# A nanobody against a head decoration protein

The target was a head decoration protein from Eubacteriales, or possibly one domain of it.

Target sequence: MKVEKGKLIKESLNILASEKFTAFTYTVPASKGEMVEGRKIVKAGTILPENDATAKGVLLDDVDVTNGDNLGALIEQGFILKDRLPIAPATEAITALKQITFK

The binder was a 123-residue nanobody.

Starting sequence: QVQLQESGGGLVQAGGSLRLTCALSERFYGLNAEGWFRQPPGKEREFVASLNLEDGETHYTDSVKGRFTISRDNAENTLYLQMNSLKTEDTAVYYCAAVKLRGGGRRGLEFYWGQGTQVTVSS

Modelled complex:
């Protein structure tokens, strides 16, 4: 994270090591959200549906689920900076996500 | 610029049905998903239903499952929401949305919204 005087540059965390990726739209369940300053948020980098052998992808951006399930995007193929994820990928999830390289 | 036009809203008694229609401009080719959202009186806009344009998979918020059906007509480039067994809780302004993954730089979903159509369910 980098902050410069007179400029707000902290928006969402970029979890991608490369701009070359593919993703698909995904309905993110509110049950995966955590409270952040009065909003219920599923953080970018969350592995969905679960951080296990059922994993389908890695959430690209924060998704606000305060009012219930909501649309997001799951990365299915690409290069991901594992140290920027909110939770480390489980071995089973890494194995299931065959098109993702965790760096 | 992407353009969406909703229609089909109105006043209906509880238990009744309505079909919402959303016409999308041809410039929407390359979309990843389409969907319906609603804004109940005094509340924030909330997700209702989505249609994944790659595989045709649909998703619904729990309160409408079994009563609402999202579909599209590819020839007419039109999205529908069939609403059956309407309840007073379904009263809201309904918005159609087109959803695209952004390319380049920071990635995110880009949402394109219609103007909304009012649905009022009376008891």
């Amino acid at each position: 994270m980098k902050v410069e005087k007179g400029k707000l540059i902290k928006e969402s965390l970029n979890i991608l090591a490369s701009e070359k990726f593919t993703a698909f739209t995904y309905t993110v369940p509110a049950s995966k959200g955590e409270m952040v300053e009065g909003r219920k948020i599923v953080k970018a980098g969350t592995i969905l549906p679960e951080n296990d052998a059922t994993a389908k992808g890695v959430l690209l951006d924060d998704v606000d689920v305060t009012n219930g399930d909501n649309l997001g995007a799951l990365i299915e193929q690409g290069f991901i900076l594992k140290d920027r994820l909110p939770i480390a990928p489980a071995t089973e999830a890494i194995t299931a996500l065959k098109q993702i390289t965790f760096k | 610029q992407v353009q969406l036009q909703e229609s089909g809203g109105g006043l209906v008694q509880a238990g009744g049905s309505l079909r919402l229609t959303c016409a999308l401009s041809e410039r929407f080719y390359g979309l990843n998903a389409e969907g319906w959202f609603r804004q109940p009186p005094g509340k924030e806009r909330e997700f209702v239903a989505s249609l994944n344009l790659e595989d045709g998979e649909t998703h619904y918020t729990d309160s409408v499952k079994g009563r609402f059906t999202i579909s599209r007509d590819n020839a007419e480039n039109t999205l529908y929401l069939q609403m059956n067994s309407l309840k007073t809780e379904d009263t809201a302004v309904y918005y159609c949305a087109a959803v695209k993954l952004r390319g380049g730089g920071r990635r995110g979903l880009e949402f394109y919204w219609g103007q909304g159509t009012q649905v009022t369910v009376s008891s």

The site combined target strands carrying Ala23, Thr25, Thr27 and Leu71 with loops carrying Phe21, Leu60 and Asp61. Numbering is sequential along each chain and follows no antibody scheme. Nothing was measured: all structures and outcomes described here were computed. A script made each variant from the running best. Mutated residues always belong to the nanobody, and their contact partners to the target.

## CDR1, CDR2 and the edge of CDR3

The first variant was His59→Gln + Arg107→Lys. His59 in CDR2 rested against the target's Thr27, while Arg107 in CDR3 only grazed Leu60 and Asp61. The pair scored below the starting design. Gln59 kept Thr27, but Lys107 had no stable partner and the pose shifted. The nanobody's Arg106 gained a salt bridge to Glu19, while its Gly108 lost a backbone hydrogen bond to Asp61 and its Leu109 left Leu71. Those losses may have outweighed the gain.

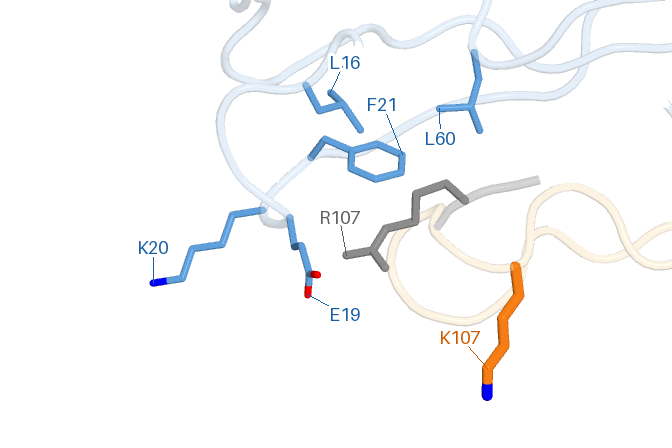
Arg107→Lys, with the old side chain in gray, the new in orange, and target residues Leu16, Glu19, Lys20, Phe21 and Leu60 in blue. Only one of the repeated predictions is pictured each time, with dashes for its possible hydrogen bonds; the text counts only contacts that most of the models share.

Ala33→Leu enlarged a CDR1 side chain that lay against the target's Thr25. It scored level with the starting design and was not kept. Leucine reached Leu71 as well as Thr25, but the pose moved, perhaps offsetting the extra hydrophobic contact.

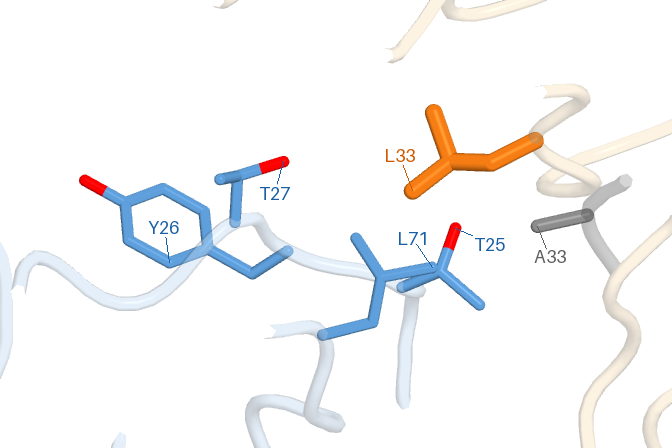
Ala33→Leu with the target's Thr25, Tyr26, Thr27 and Leu71.

## CDR3 and the surface around Phe21

Gly103→Arg added a long side chain at a CDR3 position with no lasting target contact. This mutation was predicted to stabilize the complex, and it became the running best. Arg103 lay against the target's Phe21, and the nanobody's Leu101 gained Ala73, although the bond from its Gly108 to Asp61 disappeared. Arginine can cover an aromatic ring with its aliphatic stem and flat guanidinium group, which plausibly explained the gain.

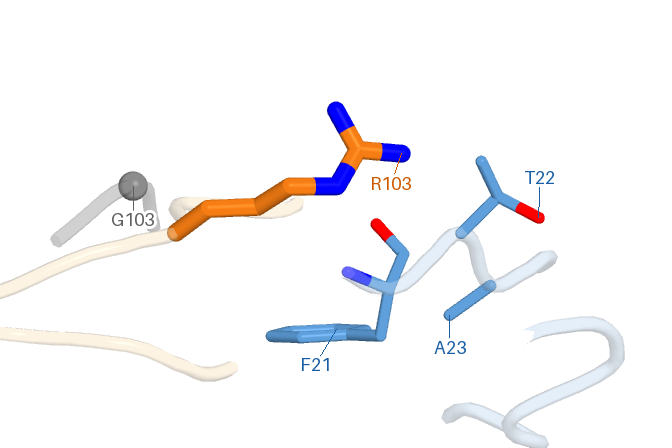
Gly103→Arg with the target's Phe21, Thr22 and Ala23.

In Ser50→Asp + Arg103→Gln, the CDR2 serine had been touching the target's Leu71, and the arginine Phe21. Predicted stability was essentially unchanged, so the running best stayed. Asp50 kept Leu71 and hydrogen-bonded to Thr27. Gln103 traded Phe21 for Thr22 and a hydrogen bond to the Ala23 backbone. The new polar contacts may have made up for leaving the ring.

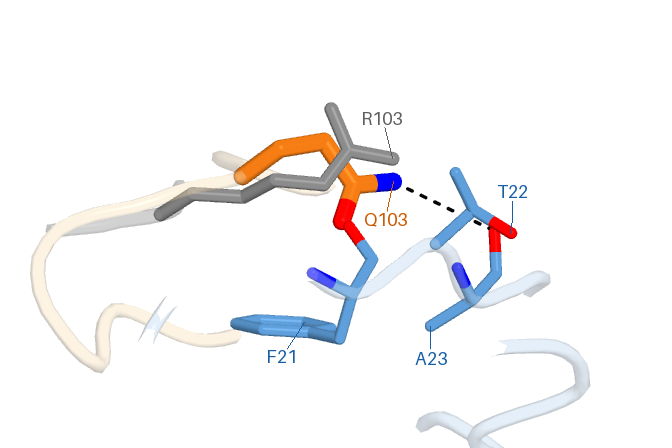
Arg103→Gln with the target's Phe21, Thr22 and Ala23.

Leu101→Ile + Arg107→Pro changed two CDR3 residues. Leu101 touched the target's Ala23 and Ala73, and Arg107 by now hydrogen-bonded to Asn14 and leaned on Leu16, Phe21 and Leu60. The variant scored above the running best and replaced it. Ile101 kept both alanines and added Phe21, Phe24 and Thr25. Pro107 gave up the hydrogen bond but held the hydrophobic partners. The branched isoleucine may have fitted the strands more closely, and proline may have stiffened the loop, but neither was tested alone.

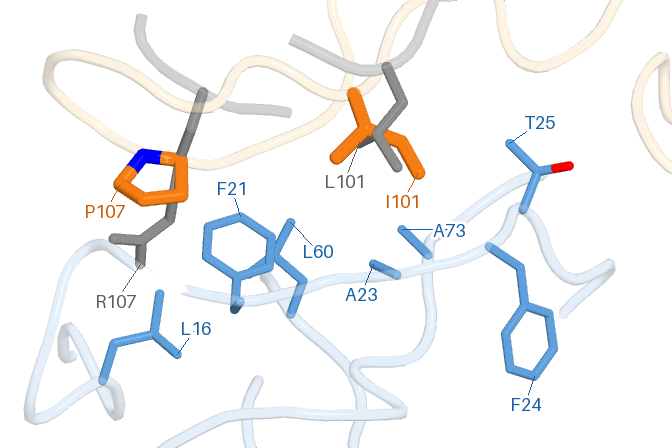
Leu101→Ile + Arg107→Pro with the target's Leu16, Phe21, Ala23, Phe24, Thr25, Leu60 and Ala73.

## The Ser12 loop and the Leu71 patch

Next came Asn52→Asp + Arg106→Pro. Asn52 in CDR2 hydrogen-bonded to the target's Thr25. Arg106 in CDR3 bonded to Ser12 and to the backbones of Ser12 and Leu13, and also touched Asn14. The pair scored about the same as the running best and was set aside. Asp52 preserved the Thr25 bond, whereas Pro106 made no persistent contact and the neighboring Pro107 lost Leu16. The arginine's bonds apparently added little, perhaps because water competes well for such polar groups.

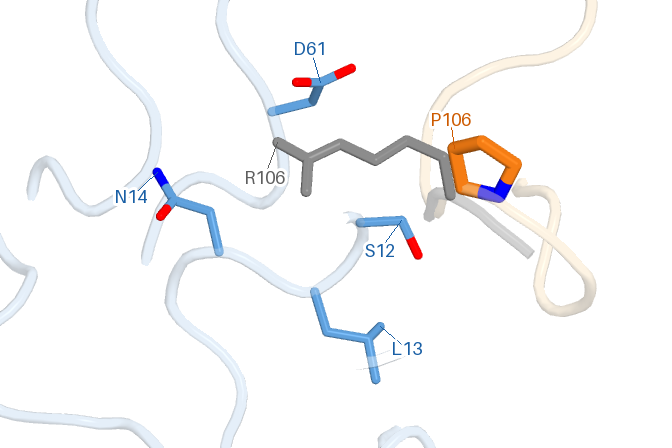
Arg106→Pro with the target's Ser12, Leu13, Asn14 and Asp61.

Arg103→Trp + Arg106→Tyr put aromatic rings in place of two arginines. Arg103 lay on the target's Phe21 and bonded to its backbone, while Arg106 held the Ser12 loop. The change was predicted to destabilize the complex and was dropped. Neither ring found a steady partner, and the nanobody's Pro107 lost Leu16 and Phe21. Uncovering Phe21 from both positions was a possible cause, though the blame could not be assigned to one mutation.

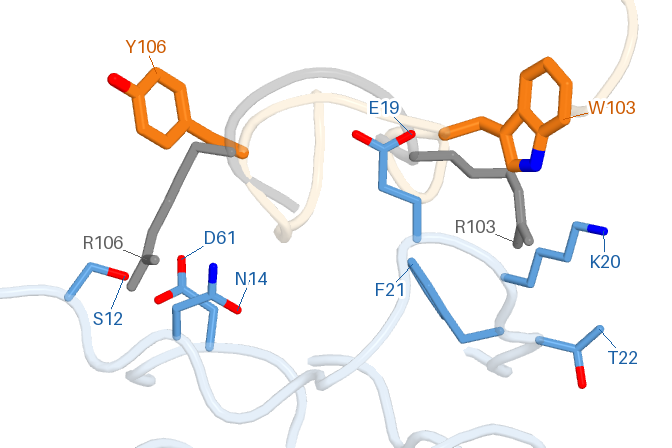
Arg103→Trp + Arg106→Tyr with the target's Ser12, Asn14, Glu19, Lys20, Phe21, Thr22 and Asp61.

Asn52→Asp + His59→Lys altered the CDR2 residues touching the target's Thr25 and Thr27, respectively. No clear change in stability was predicted, and the pair was not adopted. Both replacements kept those contacts, suggesting that the threonines tolerated charged neighbors. The target's Leu71 lost the nanobody's Phe37, Phe47 and Ser50 but gained its Val99, a rearrangement with surprisingly little effect.

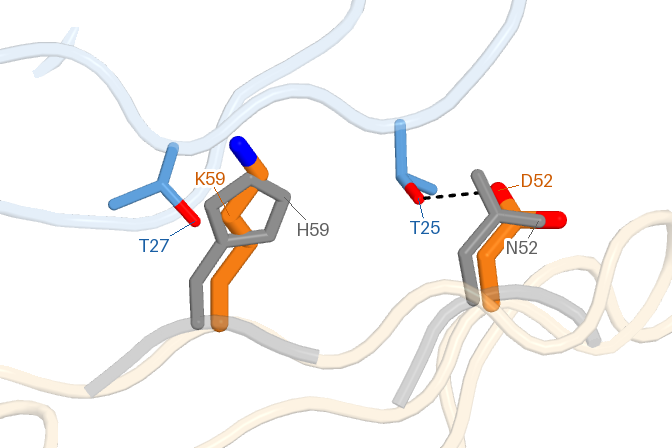
Asn52→Asp + His59→Lys with the target's Thr25 and Thr27.

Arg106→Met + Leu109→Pro replaced the arginine at the Ser12 loop and a CDR3 leucine seated against the target's Leu71 and Gly72. This variant scored far below the running best. Met106 had no regular partner, Pro109 merely brushed Leu60, Asp61 and Ala73, and the nanobody's Pro107 lost Leu60. Since removing Arg106 had been tolerated before, the likelier cause was losing the leucine's hydrophobic contact, possibly compounded by proline's backbone constraint.

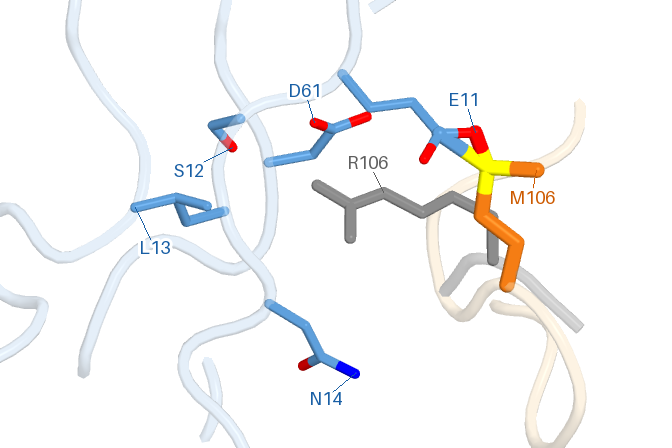
Arg106→Met with the target's Glu11, Ser12, Leu13, Asn14 and Asp61.

## Along CDR3 and across to Thr25

Gly104→Ser changed a CDR3 residue that made no consistent target contact. It scored on a par with the running best and was not kept. Serine also stayed clear of the target, so its hydroxyl presumably had nothing to contribute.

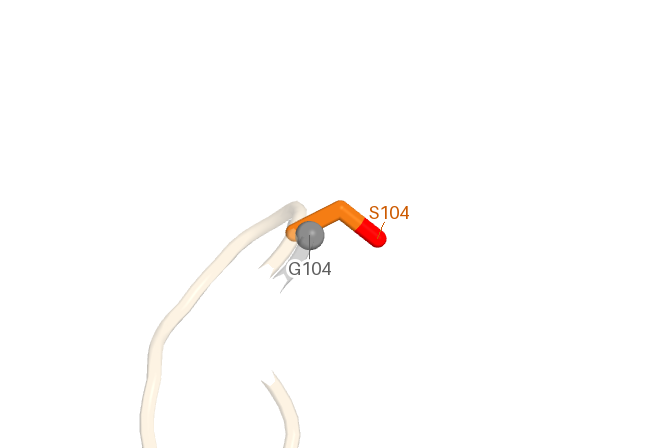
Gly104→Ser, with no target residue near enough to draw.

In Ile101→Trp + Leu109→Ser, the isoleucine had spanned the target's Phe21, Ala23, Phe24, Thr25 and Ala73, and the leucine had covered Leu71 and Gly72. The pair was predicted to destabilize the complex severely. Trp101 hydrogen-bonded to Thr25 and touched Gly72 and Ala73, but left Phe21, Ala23 and Phe24. Ser109 only skimmed Asp61. Elsewhere in the nanobody, Phe47 lost Asp69 and Asn70, Pro107 lost Leu60, and Gly105 gained a backbone bond to Glu19. A bulky ring and a small polar group together probably disrupted the hydrophobic center of the interface.

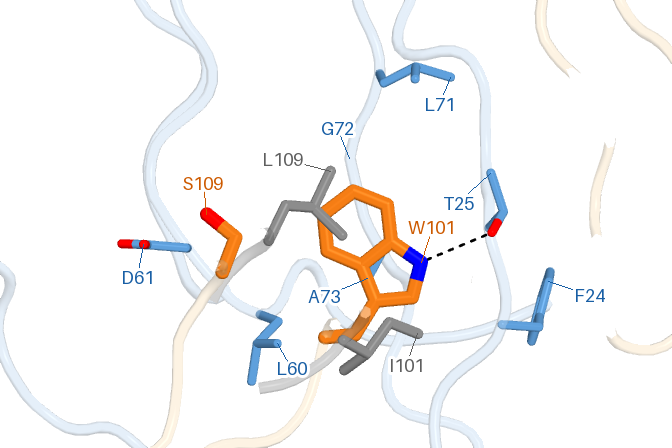
Ile101→Trp + Leu109→Ser with the target's Phe24, Thr25, Leu60, Asp61, Leu71, Gly72 and Ala73.

Arg103→Tyr + Arg106→Lys again replaced the arginines at the target's Phe21 and Ser12 loop. The variant scored much like the running best, which was retained. Lys106 had no stable contact, but Tyr103 lay against Phe21 and Thr22 and bonded to the Ala23 backbone. Unlike tryptophan, tyrosine stayed on this edge, which may explain why it was tolerated.

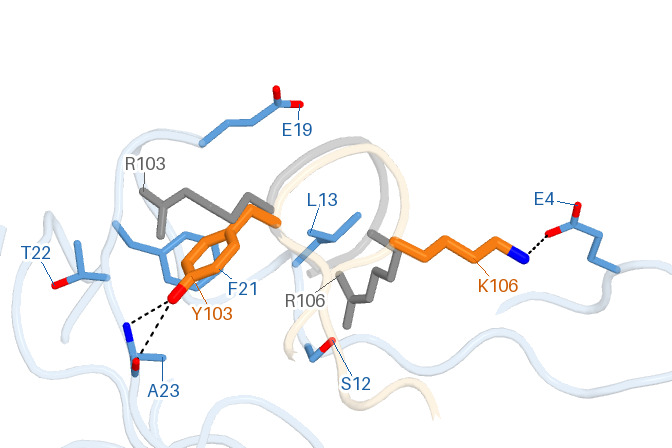
Arg103→Tyr + Arg106→Lys with the target's Glu4, Ser12, Leu13, Glu19, Phe21, Thr22 and Ala23.

Asn52→Asp was then tried alone, at the hydrogen bond to the target's Thr25. It left predicted stability about where it was and was not carried forward. The bond survived, as expected if either side chain could accept it from the threonine hydroxyl. The target's Leu71 exchanged the nanobody's Phe37 and Phe111 for Val99.

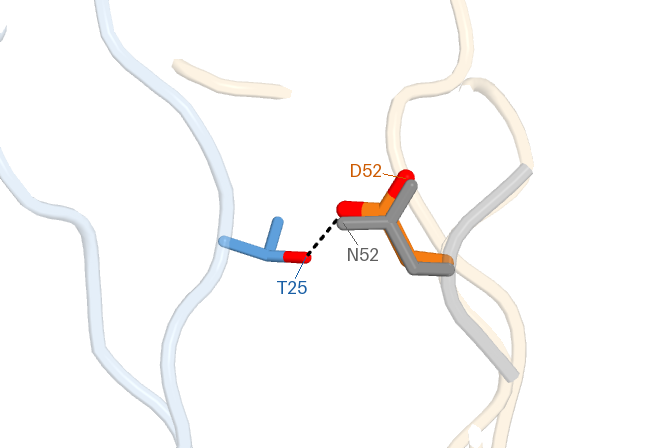
Asn52→Asp with the target's Thr25.

Arg106→Ser shortened the side chain that reached the target's Ser12, Leu13 and Asn14. It scored neither clearly above nor below the running best, which stayed. Serine made no lasting contact and the nanobody's Pro107 lost Phe21. As a single mutation, this was the most direct evidence that the arginine's hydrogen bonds were dispensable.

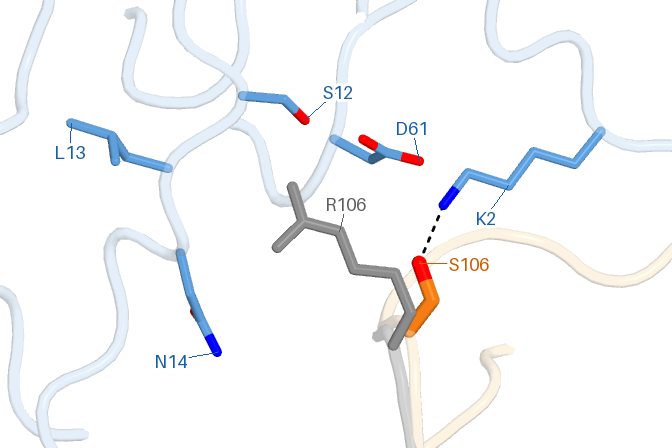
Arg106→Ser with the target's Lys2, Ser12, Leu13, Asn14 and Asp61.

Lys100→Met removed a charge from a CDR3 position without a steady target partner. The predicted effect was negligible, and lysine was kept. Methionine found no partner either, probably because this side chain lay outside the interface.

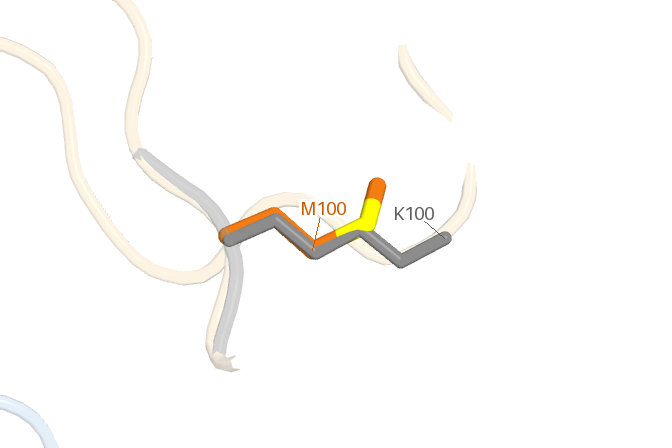
Lys100→Met, with no target residue in drawing range.

Arg106→His placed a shorter, ring-shaped side chain where arginine bonded to the target's Ser12 loop. It scored close to the running best and did not replace it. His106 hydrogen-bonded to Ser12 and touched Asp61, while the nanobody's Pro107 lost Phe21. The position again appeared permissive.

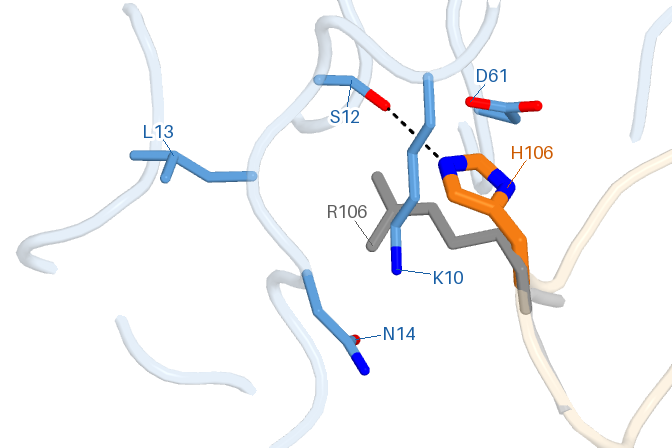
Arg106→His with the target's Lys10, Ser12, Leu13, Asn14 and Asp61.

## The whole interface

The best design overall carried Leu101→Ile + Gly103→Arg + Arg107→Pro. It scored far above the starting design, and its interface was predicted with confidence.

Final sequence: QVQLQESGGGLVQAGGSLRLTCALSERFYGLNAEGWFRQPPGKEREFVASLNLEDGETHYTDSVKGRFTISRDNAENTLYLQMNSLKTEDTAVYYCAAVKIRRGGRPGLEFYWGQGTQVTVSS

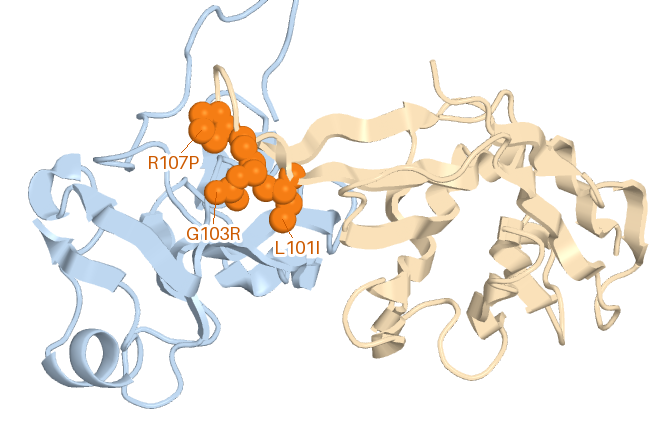
The final complex, with the target in pale blue, the nanobody in pale orange and the side chains that differ from the start as orange spheres.

## What the target wants

The predictions favored a CDR3 that covered the target's hydrophobic surface from Phe21 to Leu71. In the nanobody, that meant isoleucine at 101 against the strands and proline at 107 against Leu16, Phe21 and Leu60, a benefit seen only as a pair. Position 103 favored a side chain that engaged the Phe21–Ala23 edge: arginine improved on glycine, and glutamine and tyrosine held level in paired variants.

The nanobody's Leu109 appeared worth preserving, since both large predicted losses replaced it, though always alongside another mutation. Its Phe37, Phe47 and Phe111 also surrounded the target's Leu71, and its Glu44 formed a salt bridge with Arg39, but these were never mutated. Asparagine or aspartate served at 52 to bond with Thr25. Changes at 100 and 104 made little difference, as did several at 106 despite the lost hydrogen bonds.

The predictions argued against combinations that put proline or serine at 109, or tryptophan at 101 or 103, and gave little reason to pursue polar contacts with the target's Ser12 loop or Glu19 at the expense of hydrophobic fit.